A tryptophan, the only one in its chain, sits on the helical surface of our target, a DUF2508 family protein from Megasphaera. Around it lie both hydrophobic and charged side chains. What should a nanobody offer such a surface?

The target sequence: MKDYIIRMQDERAKLETKWDKLIKYVGEHYDNLDGTEIYLMQQQIKCMEKYIMFLNARIDHAKLKEK

The starting nanobody: DVQLVESGGGLVQPGGSLRLSCAASGRTSSLATMGWFRQAPGKEREFIGAIIPSDGTTYYAVSEKGRFTISRDNSKNTLYLQMNSLRPEDTAVYYCAALRVITMDFSARHFDYWGQGTLVTVSS

All structures here are predicted, and the changes in binding come from a computational model, not from measurement. Numbering is sequential along each chain and follows no antibody scheme.

At the start, CDR3 supplies most contacts. Its R100 reaches target G27, Y30 and D31, while V101 rests on target I23, V26 and I45. The backbones of binder I102 and M104 hydrogen-bond to target Q42 and E49 respectively, and binder H110 meets target W19, D20 and I23. From CDR1, R27 pairs with target D31 and S30 touches target Y30.

## Positions 103 and 107

What happens when we make T103V and S107R in CDR3? The candidate comes out ahead in the prediction, and both mutations are carried forward.

Position 103 trades a hydrogen bond to target E49 for packing against target I23, a natural partner for valine. Binder R107 lies against target W19, where serine had no lasting contact, and binder H110 adds packing on target D20. Either mutation could account for the gain.

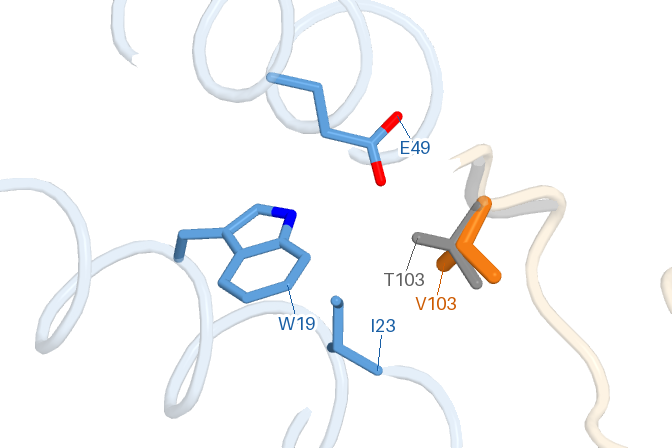
T103V, with the old side chain in gray, the new one in orange, and target W19, I23 and E49 in blue. The close-ups each come from a single predicted structure, whose polar contacts are dashed; some don't hold up in repeat predictions, and the text doesn't count them.

## Positions 53 and 110

How does the binder take P53L in CDR2 with H110Y in CDR3? It falls far behind the best design so far in the prediction.

The model finds no reliable placement for it. Binder P53 had no regular contact, whereas H110 hydrogen-bonded to target D20 and touched W19 and I23. The larger ring may fit poorly, but losing proline could also alter CDR2.

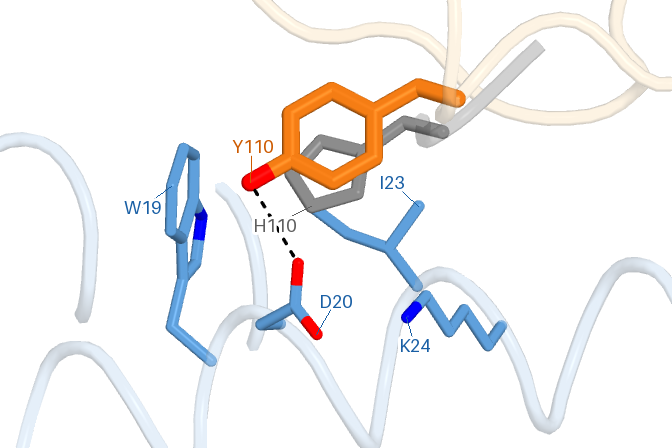
H110Y beside target W19, D20, I23 and K24.

## Positions 104 and 110

And if H110Y comes with M104K instead? The prediction again puts the candidate far behind.

With no dependable pose, we cannot read new contacts. Binder M104 held target E49 through its backbone, which lysine could also do in principle, so that bond alone explains little.

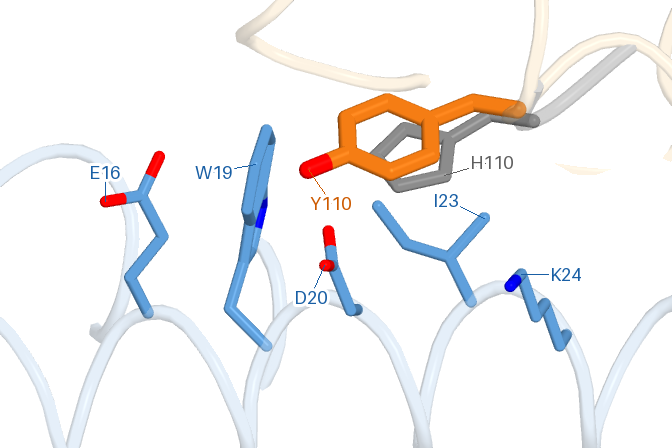
H110Y laid onto the earlier design's pose, near target W19, D20 and I23.

## Positions 100 and 101

What do the smaller side chains of R100N and V101A bring? This pair lands far behind in the prediction.

Its binding position is uncertain. Asparagine lacks the charge that paired binder R100 with target D31, and alanine offers less surface than valine to target V26 and I45. Both losses plausibly matter.

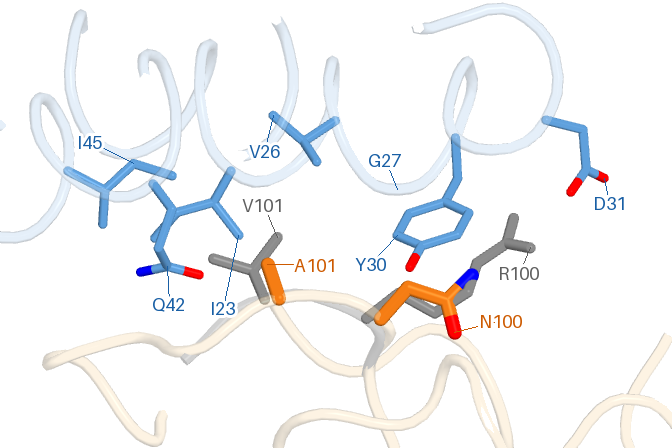
R100N and V101A laid onto the earlier design's pose, near target V26, Y30, D31 and I45.

## Positions 99 and 109

Where do L99F and R109S leave us? Far behind, according to the prediction.

No convincing complex emerges. Serine cannot reproduce the salt bridge from binder R109 to target D20, and phenylalanine adds bulk where L99 only grazed target I23. We cannot separate these effects.

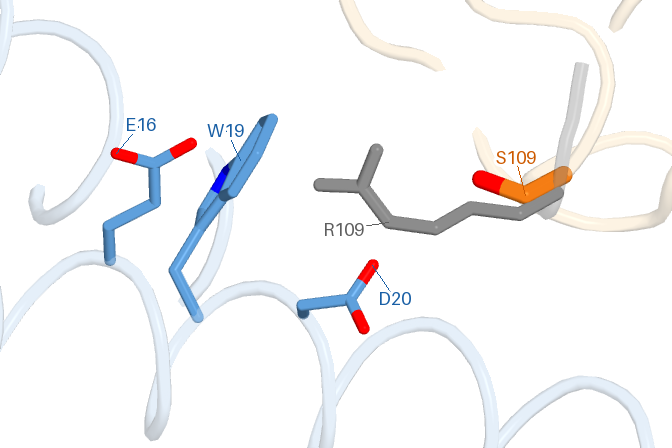
R109S with target E16, W19 and D20.

## Positions 99 and 105

What would you expect of L99D with D105G? The candidate comes out far behind in the prediction.

Position 105 gains a backbone hydrogen bond to target E49, but both it and binder R107 stop packing on target W19. Binder V103 now touches that ring, and R109 gains a salt bridge to target E16. Perhaps glycine loosens the loop, or the charged D99 sits badly near target I23.

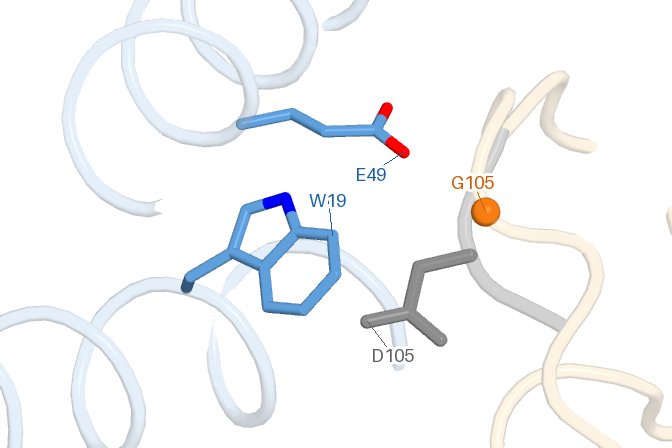
D105G with target W19 and E49.

## Positions 100 and 107

How do aromatic rings serve in place of arginines, as R100F and R107Y? They put the design behind in the prediction.

Binder Y107 still rests on target W19, and F100 on target Y30. Phenylalanine, however, loses the hydrogen bond to the target's G27 backbone and the salt bridge to D31, which may be the cost.

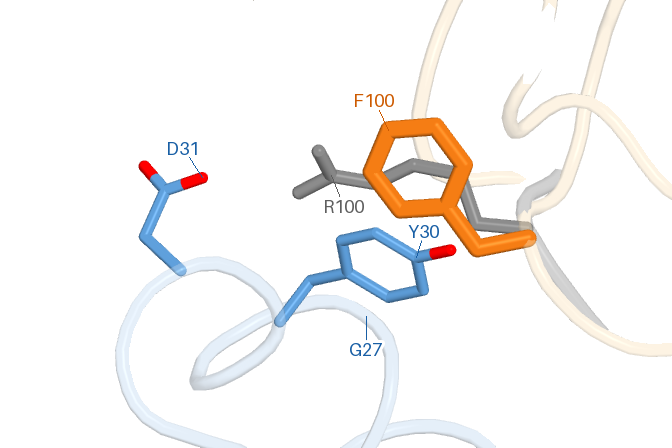
R100F near target G27, Y30 and D31.

## Positions 99 and 105 again

What about L99M and D105T? This candidate comes out ahead in the prediction and becomes the best design so far.

Binder M99 only brushes target I23, as leucine did. T105 keeps the packing on target W19 and adds backbone and side-chain hydrogen bonds to target E49. A neutral hydroxyl probably suits that acidic neighbour better than aspartate, though methionine may contribute. Elsewhere, binder M104 reaches target M53, binder R109 and H110 reach target K24, and R100 loses its salt bridge.

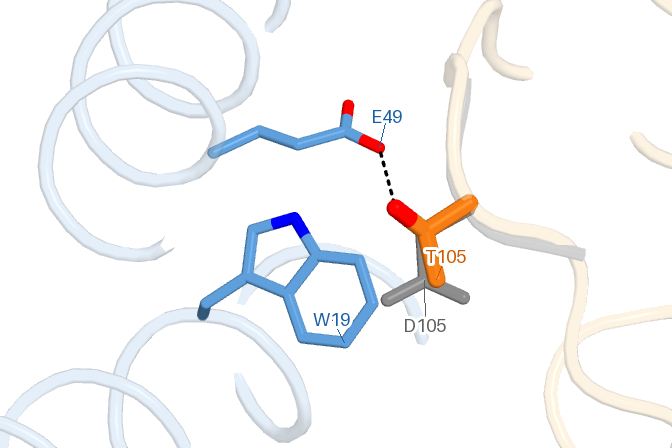
D105T with target W19 and E49.

## Positions 30 and 110

What follows from S30V in CDR1 together with H110V? In the prediction, the design drops far behind.

Binder V30 keeps the contact with target Y30. V110 loses the hydrogen bond to target D20 and the packing on W19 and K24, suggesting that a short, nonpolar side chain does only part of histidine's work.

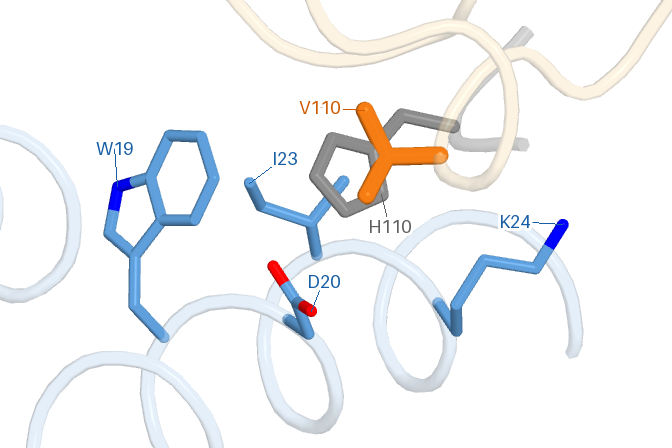
H110V among target W19, D20, I23 and K24.

## Positions 103 and 110

How would you rank V103N with H110I? The prediction places it far behind.

The model cannot settle on a pose. Asparagine puts a polar group where valine met hydrophobic target I23, while isoleucine's side chain cannot hydrogen-bond to target D20. Either mismatch could be responsible.

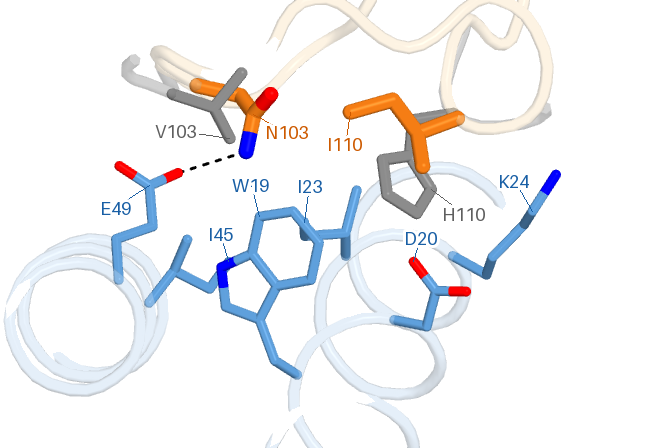
H110I and V103N with target W19, D20, I23 and E49.

## Positions 102 and 110

Suppose we combine I102L with H110Y: which way does it go? It comes out behind in the prediction.

Binder L102 keeps the backbone bond to target Q42. Y110 hydrogen-bonds to target D20 but no longer lies against W19, a possible cost. Salt bridges appear from binder R100 to target D31 and from binder R107 to target D20, apparently without compensating.

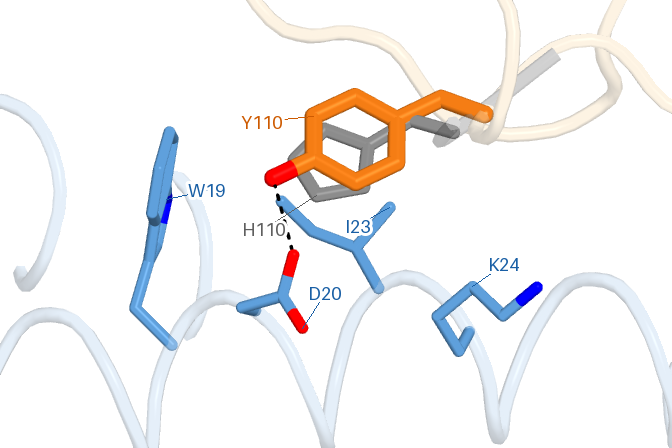
H110Y with target W19, D20, I23 and K24.

## Positions 110 and 112

What if the partner of H110Y is D112Q? This candidate also finishes behind in the prediction.

Here Y110 retains target W19 and the bond to D20 but loses K24, and binder M104 leaves target M53. Meanwhile Q112 gains a hydrogen bond to the target's G27 backbone. Such mixed changes do not clearly explain the result.

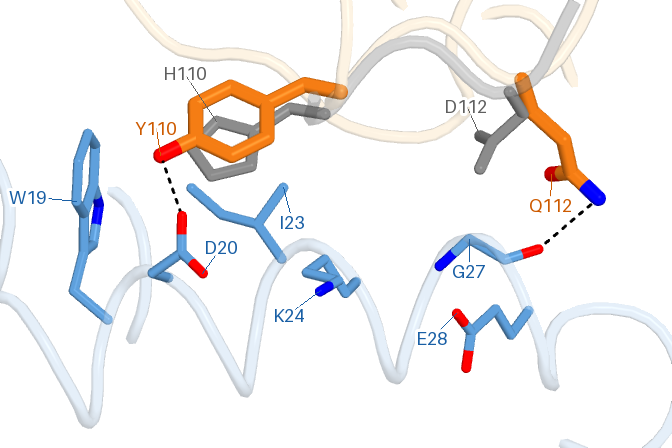
H110Y and D112Q with target W19, D20, K24 and G27.

## Positions 100 and 105

How do R100L and T105K fare? They come out about level in the prediction and are not carried forward.

Binder L100 still touches target Y30 but gives up G27. K105 keeps target W19 and the backbone bond to E49, losing the side-chain bond. Those lost bonds may be dispensable, or lysine's charge near E49 may offset a cost.

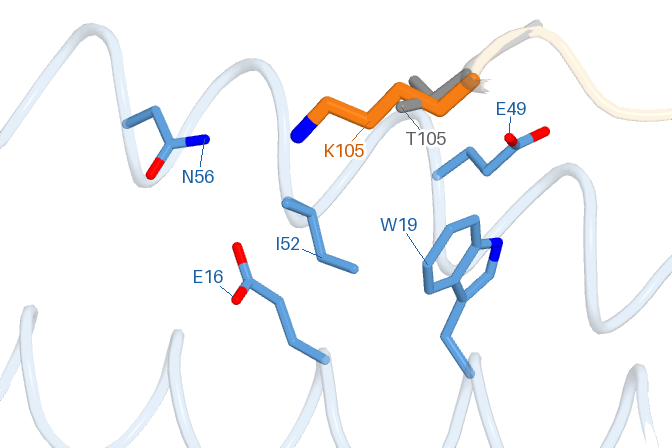
T105K near target E16, W19 and E49.

## Positions 102 and 112

What comes of I102L alongside D112I? The pair ends up behind in the prediction.

Binder L102 preserves the backbone bond to target Q42, and I112 still touches target G27. The contacts offer no explanation here.

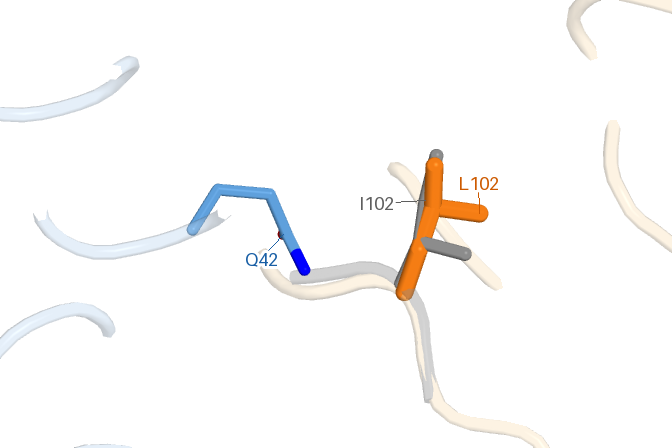
I102L beside target Q42.

## Positions 102 and 103

And I102L with V103K? That combination comes out far behind in the prediction.

No trustworthy pose is found. Since other candidates with I102L kept theirs, suspicion falls on lysine, which brings length and charge where valine met target I23.

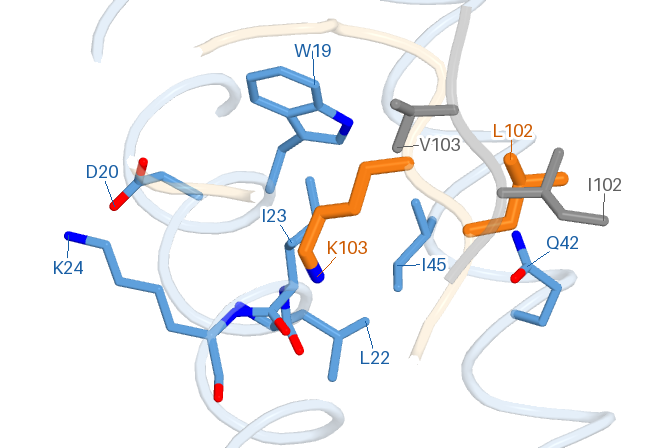
V103K and I102L laid onto the earlier design's pose, near target W19, I23 and Q42.

## Positions 109 and 112

What happens when R109E reverses a charge and D112N removes one? The candidate moves ahead in the prediction, and both mutations join the best design so far.

The contacts do not readily explain this. Binder E109 still touches target K24, but exchanges a salt bridge with target D20 for a like-charge encounter. N112 now only skims target G27, T105 loses its side-chain bond to target E49, and binder V103 gains packing there. Removing arginine's positive charge from beside target K24 may help, but neither mutation is tested alone.

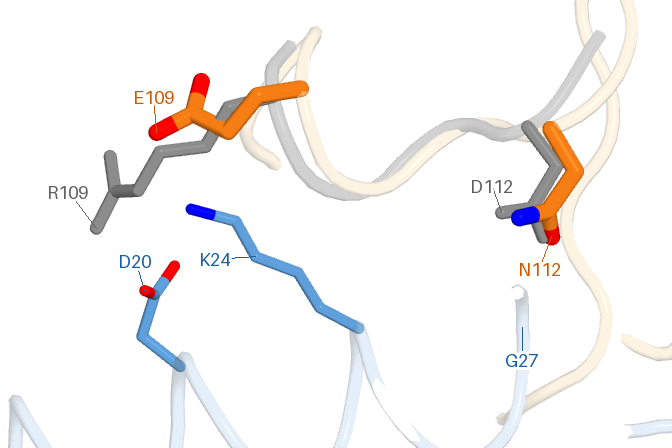
R109E and D112N with target D20, K24 and G27.

## Positions 100 and 101 again

Where does R100S with V101I stand? In the prediction, it trails far behind.

Binder I101 touches target I23, V26 and I45, just as valine did. S100 keeps target Y30 but loses G27. Leucine lost G27 too in a candidate that held level, so serine's small size or crowding by isoleucine may matter more.

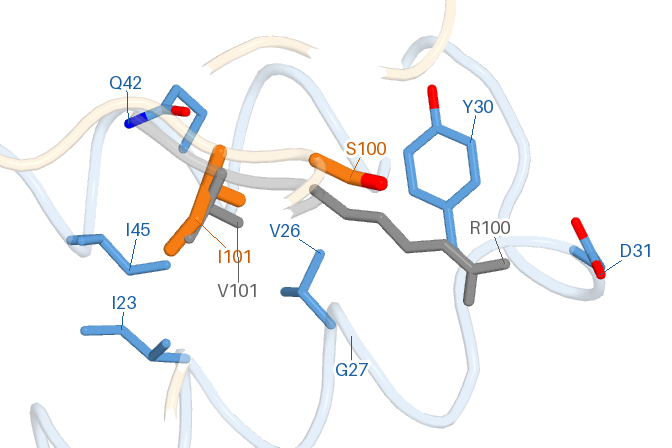
V101I and R100S with target I23, V26, G27, Y30 and I45.

## Positions 105 and 110

What do you make of T105V with H110L? The prediction leaves this candidate far behind.

Binder V105 preserves threonine's contacts with target W19 and E49. L110 keeps target W19 and I23 but loses K24 and the bond to D20, while binder R107 leaves the tryptophan. Histidine's replacement looks the likelier cause.

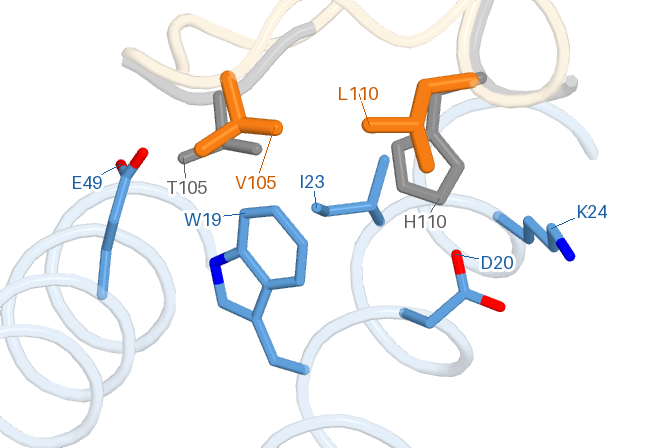
H110L and T105V with target W19, D20, I23, K24 and E49.

## What this target wants

The best design overall carries L99M, T103V, D105T, S107R, R109E and D112N. It comes out far ahead of the start in the prediction, with a confidently modelled interface.

Its sequence: DVQLVESGGGLVQPGGSLRLSCAASGRTSSLATMGWFRQAPGKEREFIGAIIPSDGTTYYAVSEKGRFTISRDNSKNTLYLQMNSLRPEDTAVYYCAAMRVIVMTFRAEHFNYWGQGTLVTVSS

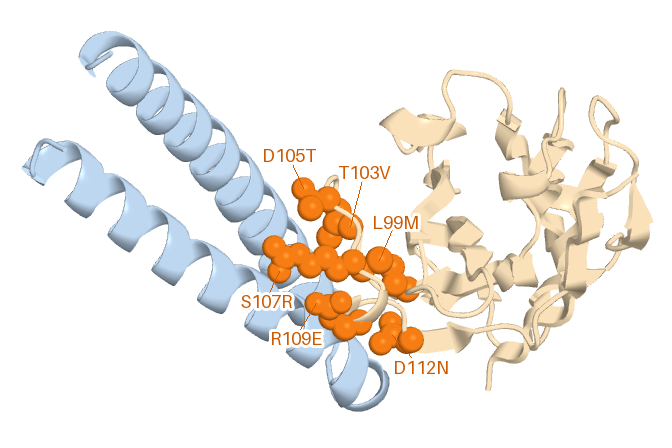
The whole final complex, with the target pale blue, the binder pale orange, and side chains that differ from the start as orange spheres.

So what do the predictions favor? They favor a CDR3 that covers target I23, V26 and I45 with compact hydrophobic side chains, the valines at 101 and 103. Binder T105, R107 and H110 gather around target W19, while the backbone at 102, 104 and 105 hydrogen-bonds to target Q42 or E49.

At binder position 110, they favor histidine, which combines ring packing with a hydrogen bond to target D20. Every candidate replacing it falls behind, though always with a second mutation. At 100, arginine suits target G27 and Y30, with leucine tolerated in one pairing. At 105, threonine suits and lysine may serve.

The predictions discourage polar or charged residues at 103, short ones at 100, leucine at 102, and aspartate at 99 paired with glycine at 105. They give little reason to chase salt bridges: the best design keeps the one from binder R27 to target D31 but sheds those of positions 100 and 109. Because mutations always come in pairs here, each preference for a single position remains an inference.